# Reshaping a minibinder against a thioredoxin-family protein

The target was a thiol-disulfide isomerase/thioredoxin from Bacillales.

Target sequence: MRLRSPMPDIQGETDWLNGKVRREDLIGERPTIIHFWSVSCYDCKESLPEFGKFREKYSDQVNFLAVHMPRSNEDMDITTIKKVARKYKITQPIFIDNKMKLNDAFNNQYVPSYFVFDKKGILRHYQAGGSGMKMLEKRLLKIL

Starting minibinder: QQQQQQQAQQLLQQLSPSQRAAVRIEFYKDKGGDYYFSIAIYATDDGDDDDDVMEMVQQFLAQLQKKQ

Folding the sequences together gives this model.
Amino acid sequence: MRLRSPMPDIQGETDWLNGKVRREDLIGERPTIIHFWSVSCYDCKESLPEFGKFREKYSDQVNFLAVHMPRSNEDMDITTIKKVARKYKITQPIFIDNKMKLNDAFNNQYVPSYFVFDKKGILRHYQAGGSGMKMLEKRLLKIL
Amino acid sequence: QQQQQQQAQQLLQQLSPSQRAAVRIEFYKDKGGDYYFSIAIYATDDGDDDDDVMEMVQQFLAQLQKKQ
């Protein structure tokens, strides 16, 4: 996926947690942040409390979607994904990507990662790594 | 850890000046003293050099994930 590319279709899920969204629900009114994570990812879990505060701050201005990508067969267990999501208060819709369909459409190679789309569904910012909420906020504010 | 920092610096040297303007890499220490990083890429007004930066950074990130 490239900067200034349109958001891919949100399809190929194994399951959804916390509701379901379509691409058309995310485009028109608000920017969207799509967050890739895994239950086995230490840096993901370390960053989830701060990203939770970020989501609360922007909950009425930004669409949030999580994508769980497995890094092993053990990561594919939906009961485990649900438990970890509850523990770390991942309350936005969660696309479970056990077949790696959405991950491949995004060409995502790393977790945690964040794809930031403007209200027209165009990719404006990509970020990877466990710390950097200040960088993420700075770029989001430019497209609100 | 130190290997990742050297790899990140090598990535930056492969980028053109305009591509480097679209990339920010920060290194942090965790509570145990180990380093980790964040990398950010954002759209610029120029456009053309931006298009290759995502692919180069994703290839770099794929190597880091593979070594985990």

Every structure and binding effect described here was computed, not measured.

## The helix and the loop before it

Under the binder replacements R24Y and Q58M, predicted affinity held about steady. Position 24 still rested against target M135. In the helix, methionine gave up glutamine's hydrogen bonds to target Q109 and Y126 but added packing against N108 and F115, perhaps an even trade. The starting design remained the reference, the best so far and the basis for the next variant.

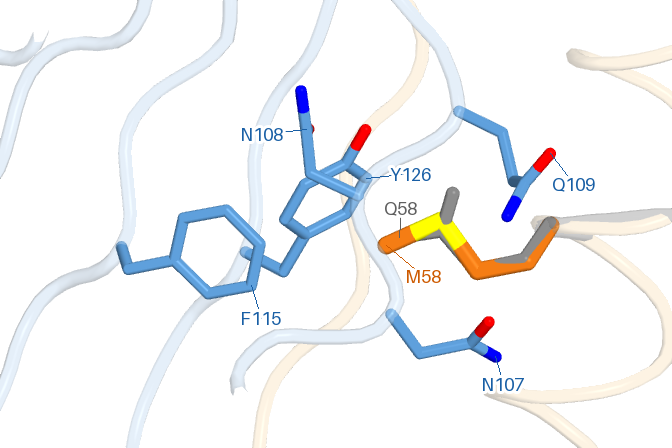
Q58M near target Q109, F115 and Y126, with the old side chain gray, the new one orange and target residues blue. Each close-up shows one of several predicted models, with close polar atoms joined by dashes; the text follows the consensus of the predictions, so the two can differ.

Here's what A43E did: it raised predicted affinity. This loop alanine had lain against target R4 and R124. Glutamate lost a backbone hydrogen bond to R124 but formed salt bridges with both arginines, so complementary charge probably explains the gain. This variant became the reference.

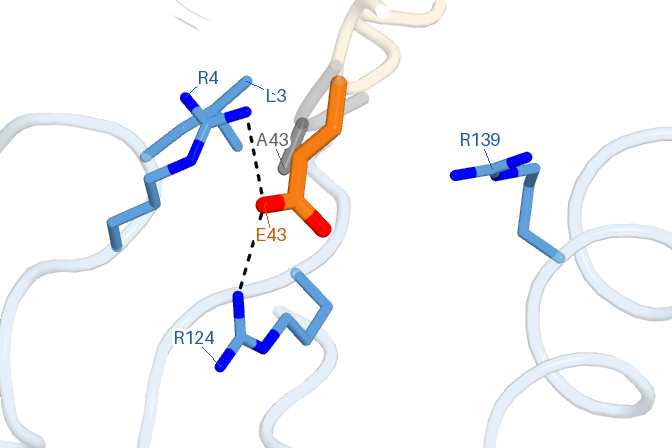
A43E beside target L3, R4 and R124.

The modelled effect of A40V with L61V was strongly unfavorable, leaving no reliable binding pose. Binder A40 had touched target M135, while L61 nestled against target Y110, Y126 and A128. Valine branches close to the backbone and might have fitted either site poorly.

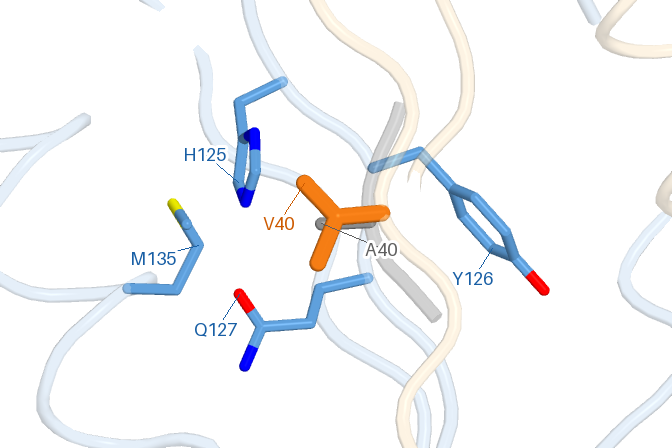
A40V near target Q127 and M135.

The E43R and M54K pair seemed to hurt predicted binding badly, and the binder could not be placed with confidence. Arginine put a positive charge where glutamate had paired with target R4 and R124. Lysine added another where methionine had packed against target R2, F115, L123 and Y126. Repulsion and lost nonpolar packing were both plausible causes.

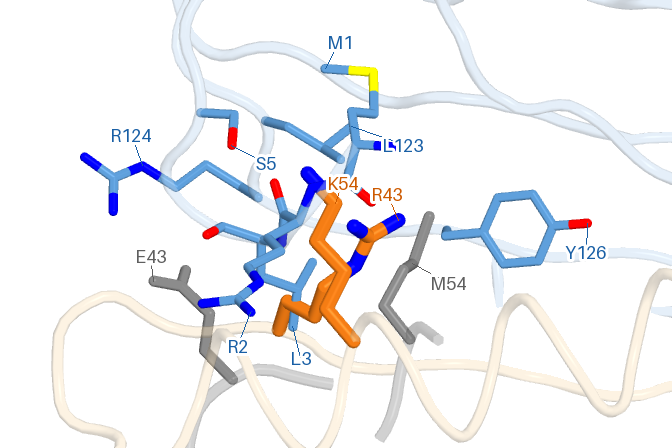
E43R and M54K, laid onto the reference pose, near target R2, R124 and Y126.

## The strand along the target's edge

Together, S38R, M54Q and Q68W made predicted binding much weaker, with no dependable pose. In the reference, the strand's S38 hydrogen-bonded to the backbone of target S131, M54 covered a largely nonpolar patch, and terminal Q68 hydrogen-bonded to target R71 and Y110. Disturbing any of these could have mattered.

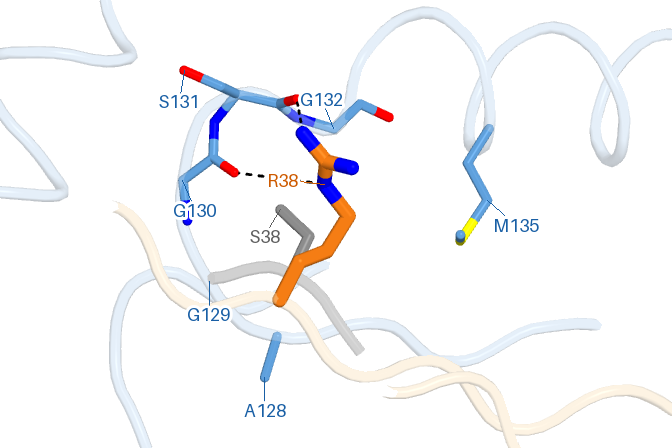
S38R beside target G130, S131 and G132.

Under S38M alone, computed affinity stayed about level. Methionine exchanged serine's hydrogen bond for packing against target S131 and M135, suggesting that the bond was replaceable. The replacement was not kept.

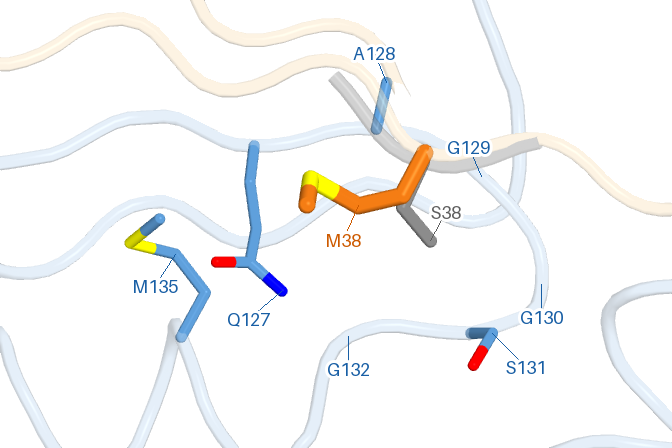
S38M near target S131 and M135.

Combining R24Y, Y42G and Q58M lowered predicted affinity. Y24 and M58 packed much as they had in the first variant, but glycine only grazed the target where the binder's Y42 had leaned on target H125 and R139. Since the other two replacements had been neutral in the starting design, Y42G was the likeliest cause, through lost packing or a looser loop.

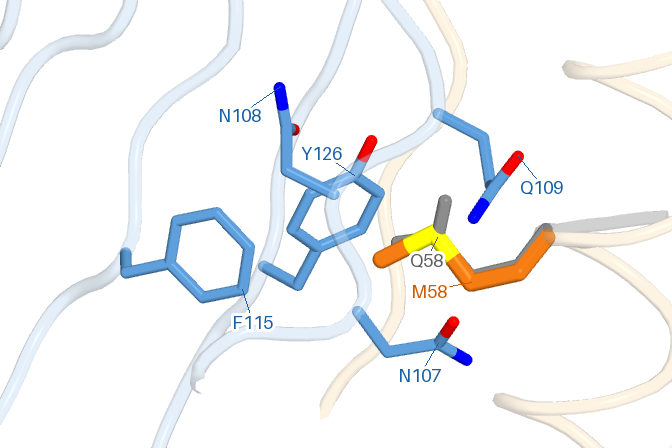
Q58M near target Q109, F115 and Y126.

For I39K with M54Q, the predicted effect was very unfavorable, and no trustworthy pose emerged. Binder I39 had both packed against target A128 and paired with its backbone. Each replacement put a polar group at a nonpolar contact. M54Q had now appeared in two large losses, though never alone.

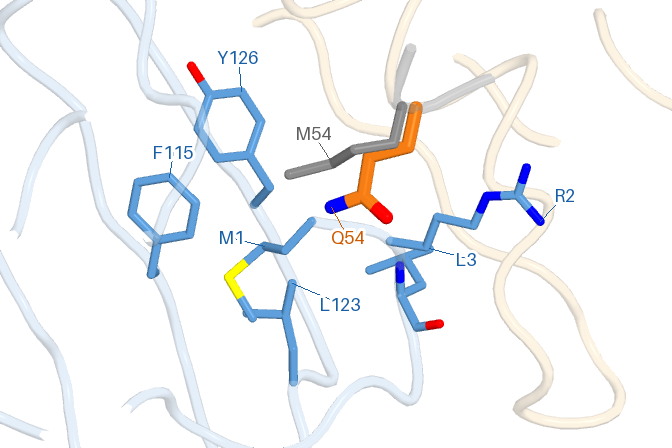
M54Q, laid onto the reference pose, near target F115, L123 and Y126.

## Around the target's Y126

The L61I change seemed to hurt greatly in the prediction, leaving the binder's placement uncertain. Isoleucine matches leucine in size and is similarly greasy, so the site formed by target Y110, Y126 and A128 probably selects for shape. Like the valine tried here earlier, isoleucine branches next to the backbone, which also suits a helix less well.

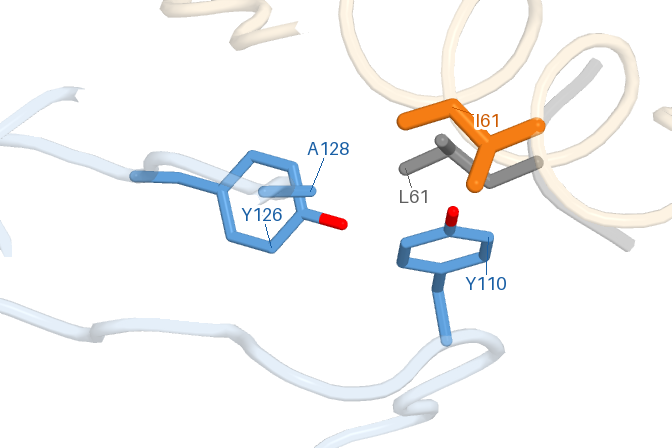
L61I among target Y110, Y126 and A128.

S38H, I39V and I41D made modelled binding far weaker, with no convincing pose. All three sat in the strand that paired with the target's backbone. Aspartate brought a charge to where I41 had packed against target Y126, a plausible penalty that could not be separated from the other replacements.

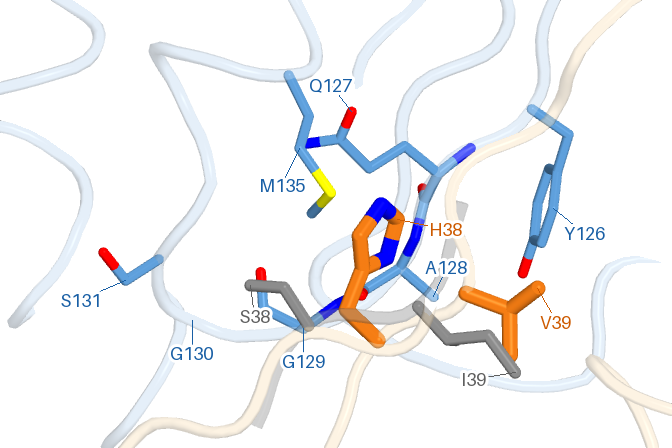
S38H and I39V, laid onto the reference pose, near target Y126, A128 and S131.

## The flanks of the strand pairing

Under Y42D, expected affinity was essentially unchanged. The binder's ring had rested on target H125 and R139, and aspartate engaged the same pair through a hydrogen bond and a salt bridge. Unlike glycine, it offered something in return for the lost packing, which may explain the tie. The reference kept its tyrosine.

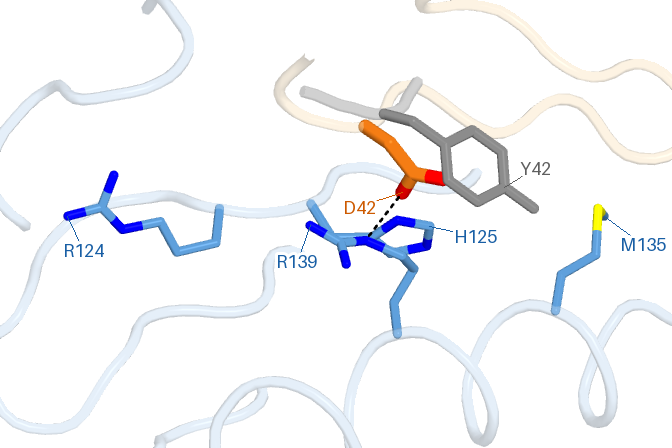
Y42D beside target H125 and R139.

Here's what Q58K did: it left predicted affinity about the same. Lysine dropped the hydrogen bonds to target Q109 and Y126 and instead reached the backbone of M1, F106 and N107. One set of polar contacts apparently substituted for another, and the reference stood.

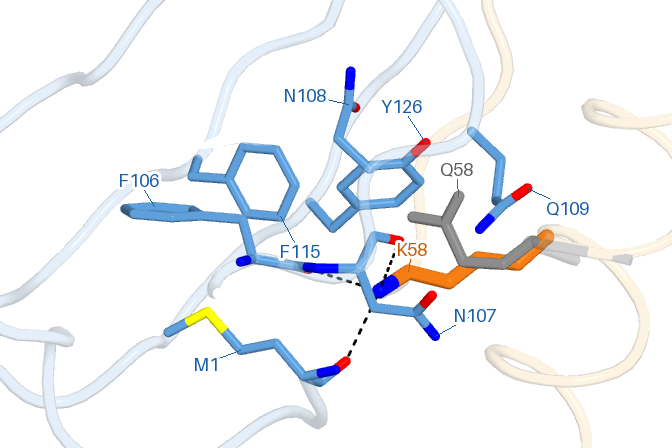
Q58K near target M1, F106, N107 and Q109.

The computed effect of S38Y with A62L was roughly neutral. Tyrosine lost serine's hydrogen bond but spread over target Q127, S131, G132 and M135, while leucine touched target Q109 as alanine had. The extra bulk brought no evident benefit, and neither replacement was carried forward.

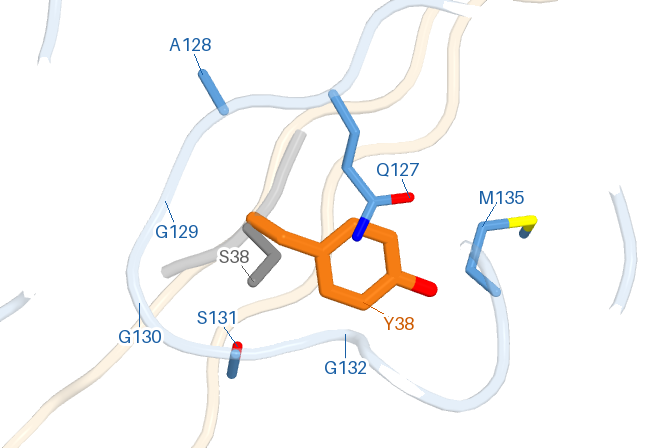
S38Y near target Q127, S131, G132 and M135.

The F37L, I41N and E43L combination seemed to hurt predicted binding severely, yielding no credible pose. It removed an aromatic ring from beside target Y110, put a polar side chain by target Y126, and took away the charge that paired with target R4 and R124. Any or all might have contributed.

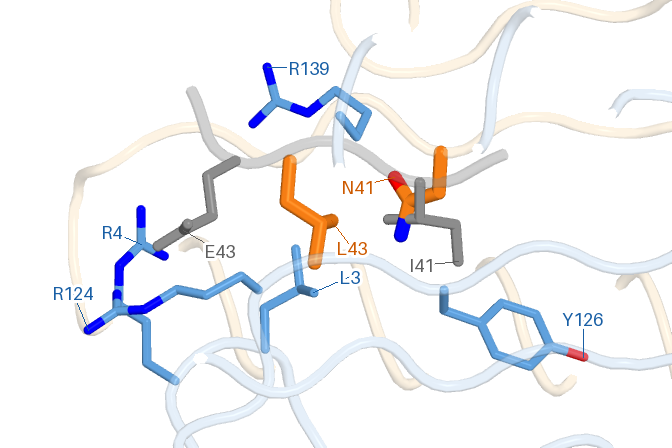
E43L and I41N, laid onto the reference pose, near target R4, R124 and Y126.

S38L, Q58A and Q65I made predicted binding weaker. Leucine swapped serine's hydrogen bond for contact with target Q127 and G132. Alanine only brushed target N107 and Q109, and position 65 lost its hold on target Y110. Because position 38 had tolerated other large side chains, the thinner helix contacts seemed the likelier explanation.

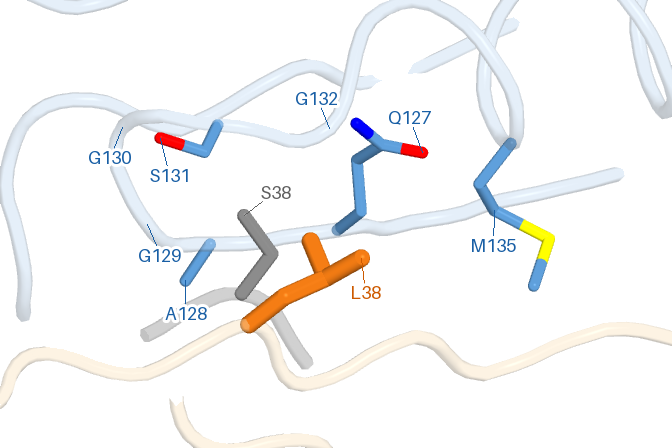
S38L near target Q127 and G132.

## The charged ends of the interface

Under D30G, modelled affinity hardly moved. The binder's aspartate had only skimmed the target's Y42, and glycine made no consistent contact, so there was probably little to lose. The A43E design remained the reference.

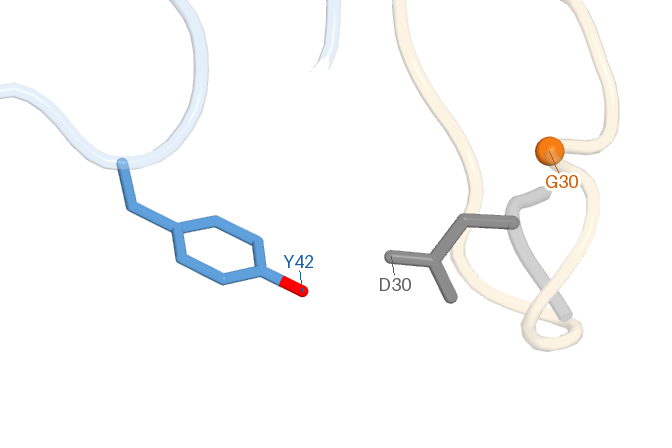
D30G near the target's Y42.

Pairing D30K with G47E raised predicted affinity. Both positions had previously made only glancing contact. Now K30 formed a salt bridge with target D43, and E47 formed one with target R4. Matching the local charge probably helped, though neither replacement was tested alone. Both entered the reference.

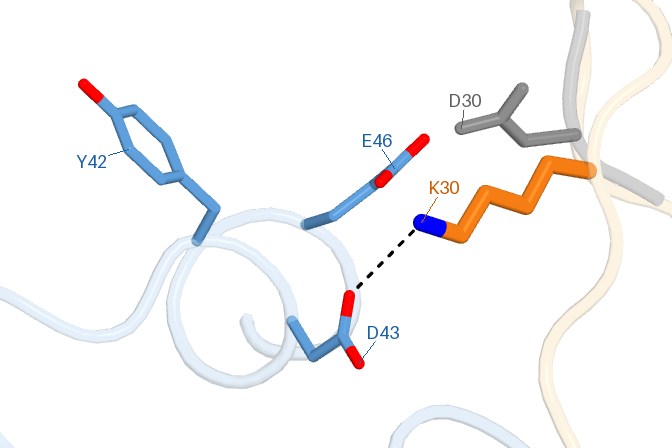
D30K near target Y42, D43 and E46.

For D34R, Y36E and I41V, the predicted effect was strongly favorable, and all three were kept. Where D34 had made no lasting contact, arginine lay against the target's Y42 and formed salt bridges with its D43 and E46, while binder K30 lost its bridge. V41 preserved the backbone pairing and packing with target Y126, and binder S38 gained hydrogen bonds to target G129 and G132.

E36 hydrogen-bonded to target S131, but it lost tyrosine's bond to target E46 and put a negative charge near that residue and D43. The arginine was thus the most appealing explanation, although no variant isolated it.

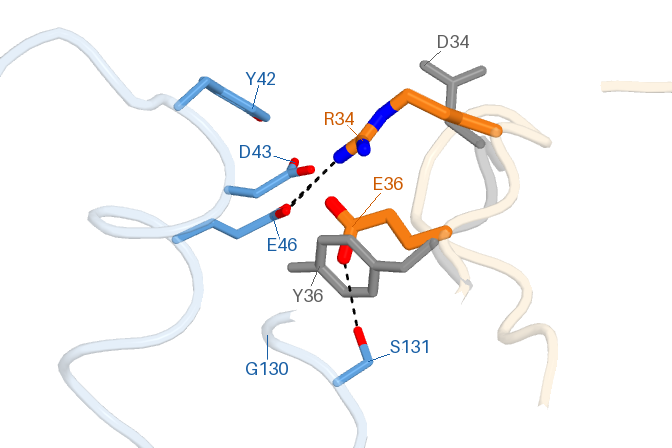
Y36E and D34R near target Y42, D43, E46 and S131.

## What this target wants

The best design carried D30K, D34R, Y36E, I41V, A43E and G47E. It had a confidently modelled interface and was predicted to bind far better than the starting design.

Final sequence: QQQQQQQAQQLLQQLSPSQRAAVRIEFYKKKGGRYEFSIAVYETDDEDDDDDVMEMVQQFLAQLQKKQ

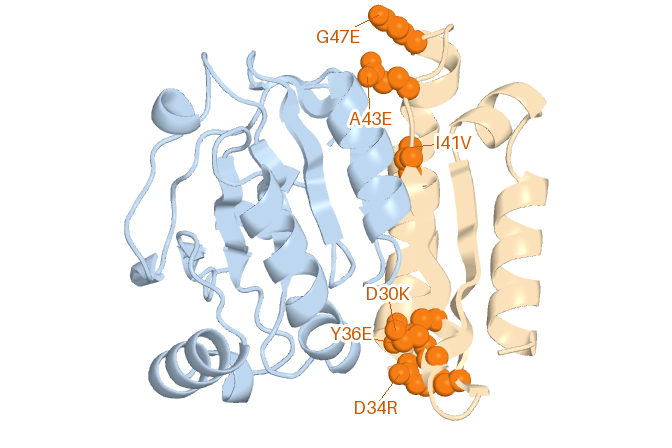
The final complex, with the target pale blue, the binder pale orange and side chains that differ from the start as orange spheres.

The predictions favored a nonpolar center with matched charges at either end. In the center, binder positions 39 and 41 paired with the backbone of target A128 and Y126, with isoleucine at 39 and isoleucine or valine at 41. The helix supplied M54 and L61, and even isoleucine was a poor substitute at 61. At the ends, the favored designs placed glutamates at 43 and 47 toward the target's arginines, and a positive side chain at 30 or 34 toward its acidic D43 and E46 patch.

Binder positions 38, 42 and 58 were more forgiving when a new side chain supplied alternative contacts. The predictions argued against trimming 42 or 58 to a tiny residue, removing the negative charge at 43, or putting polar side chains at 39, 41 or 54, although each of these warnings came from variants with several replacements.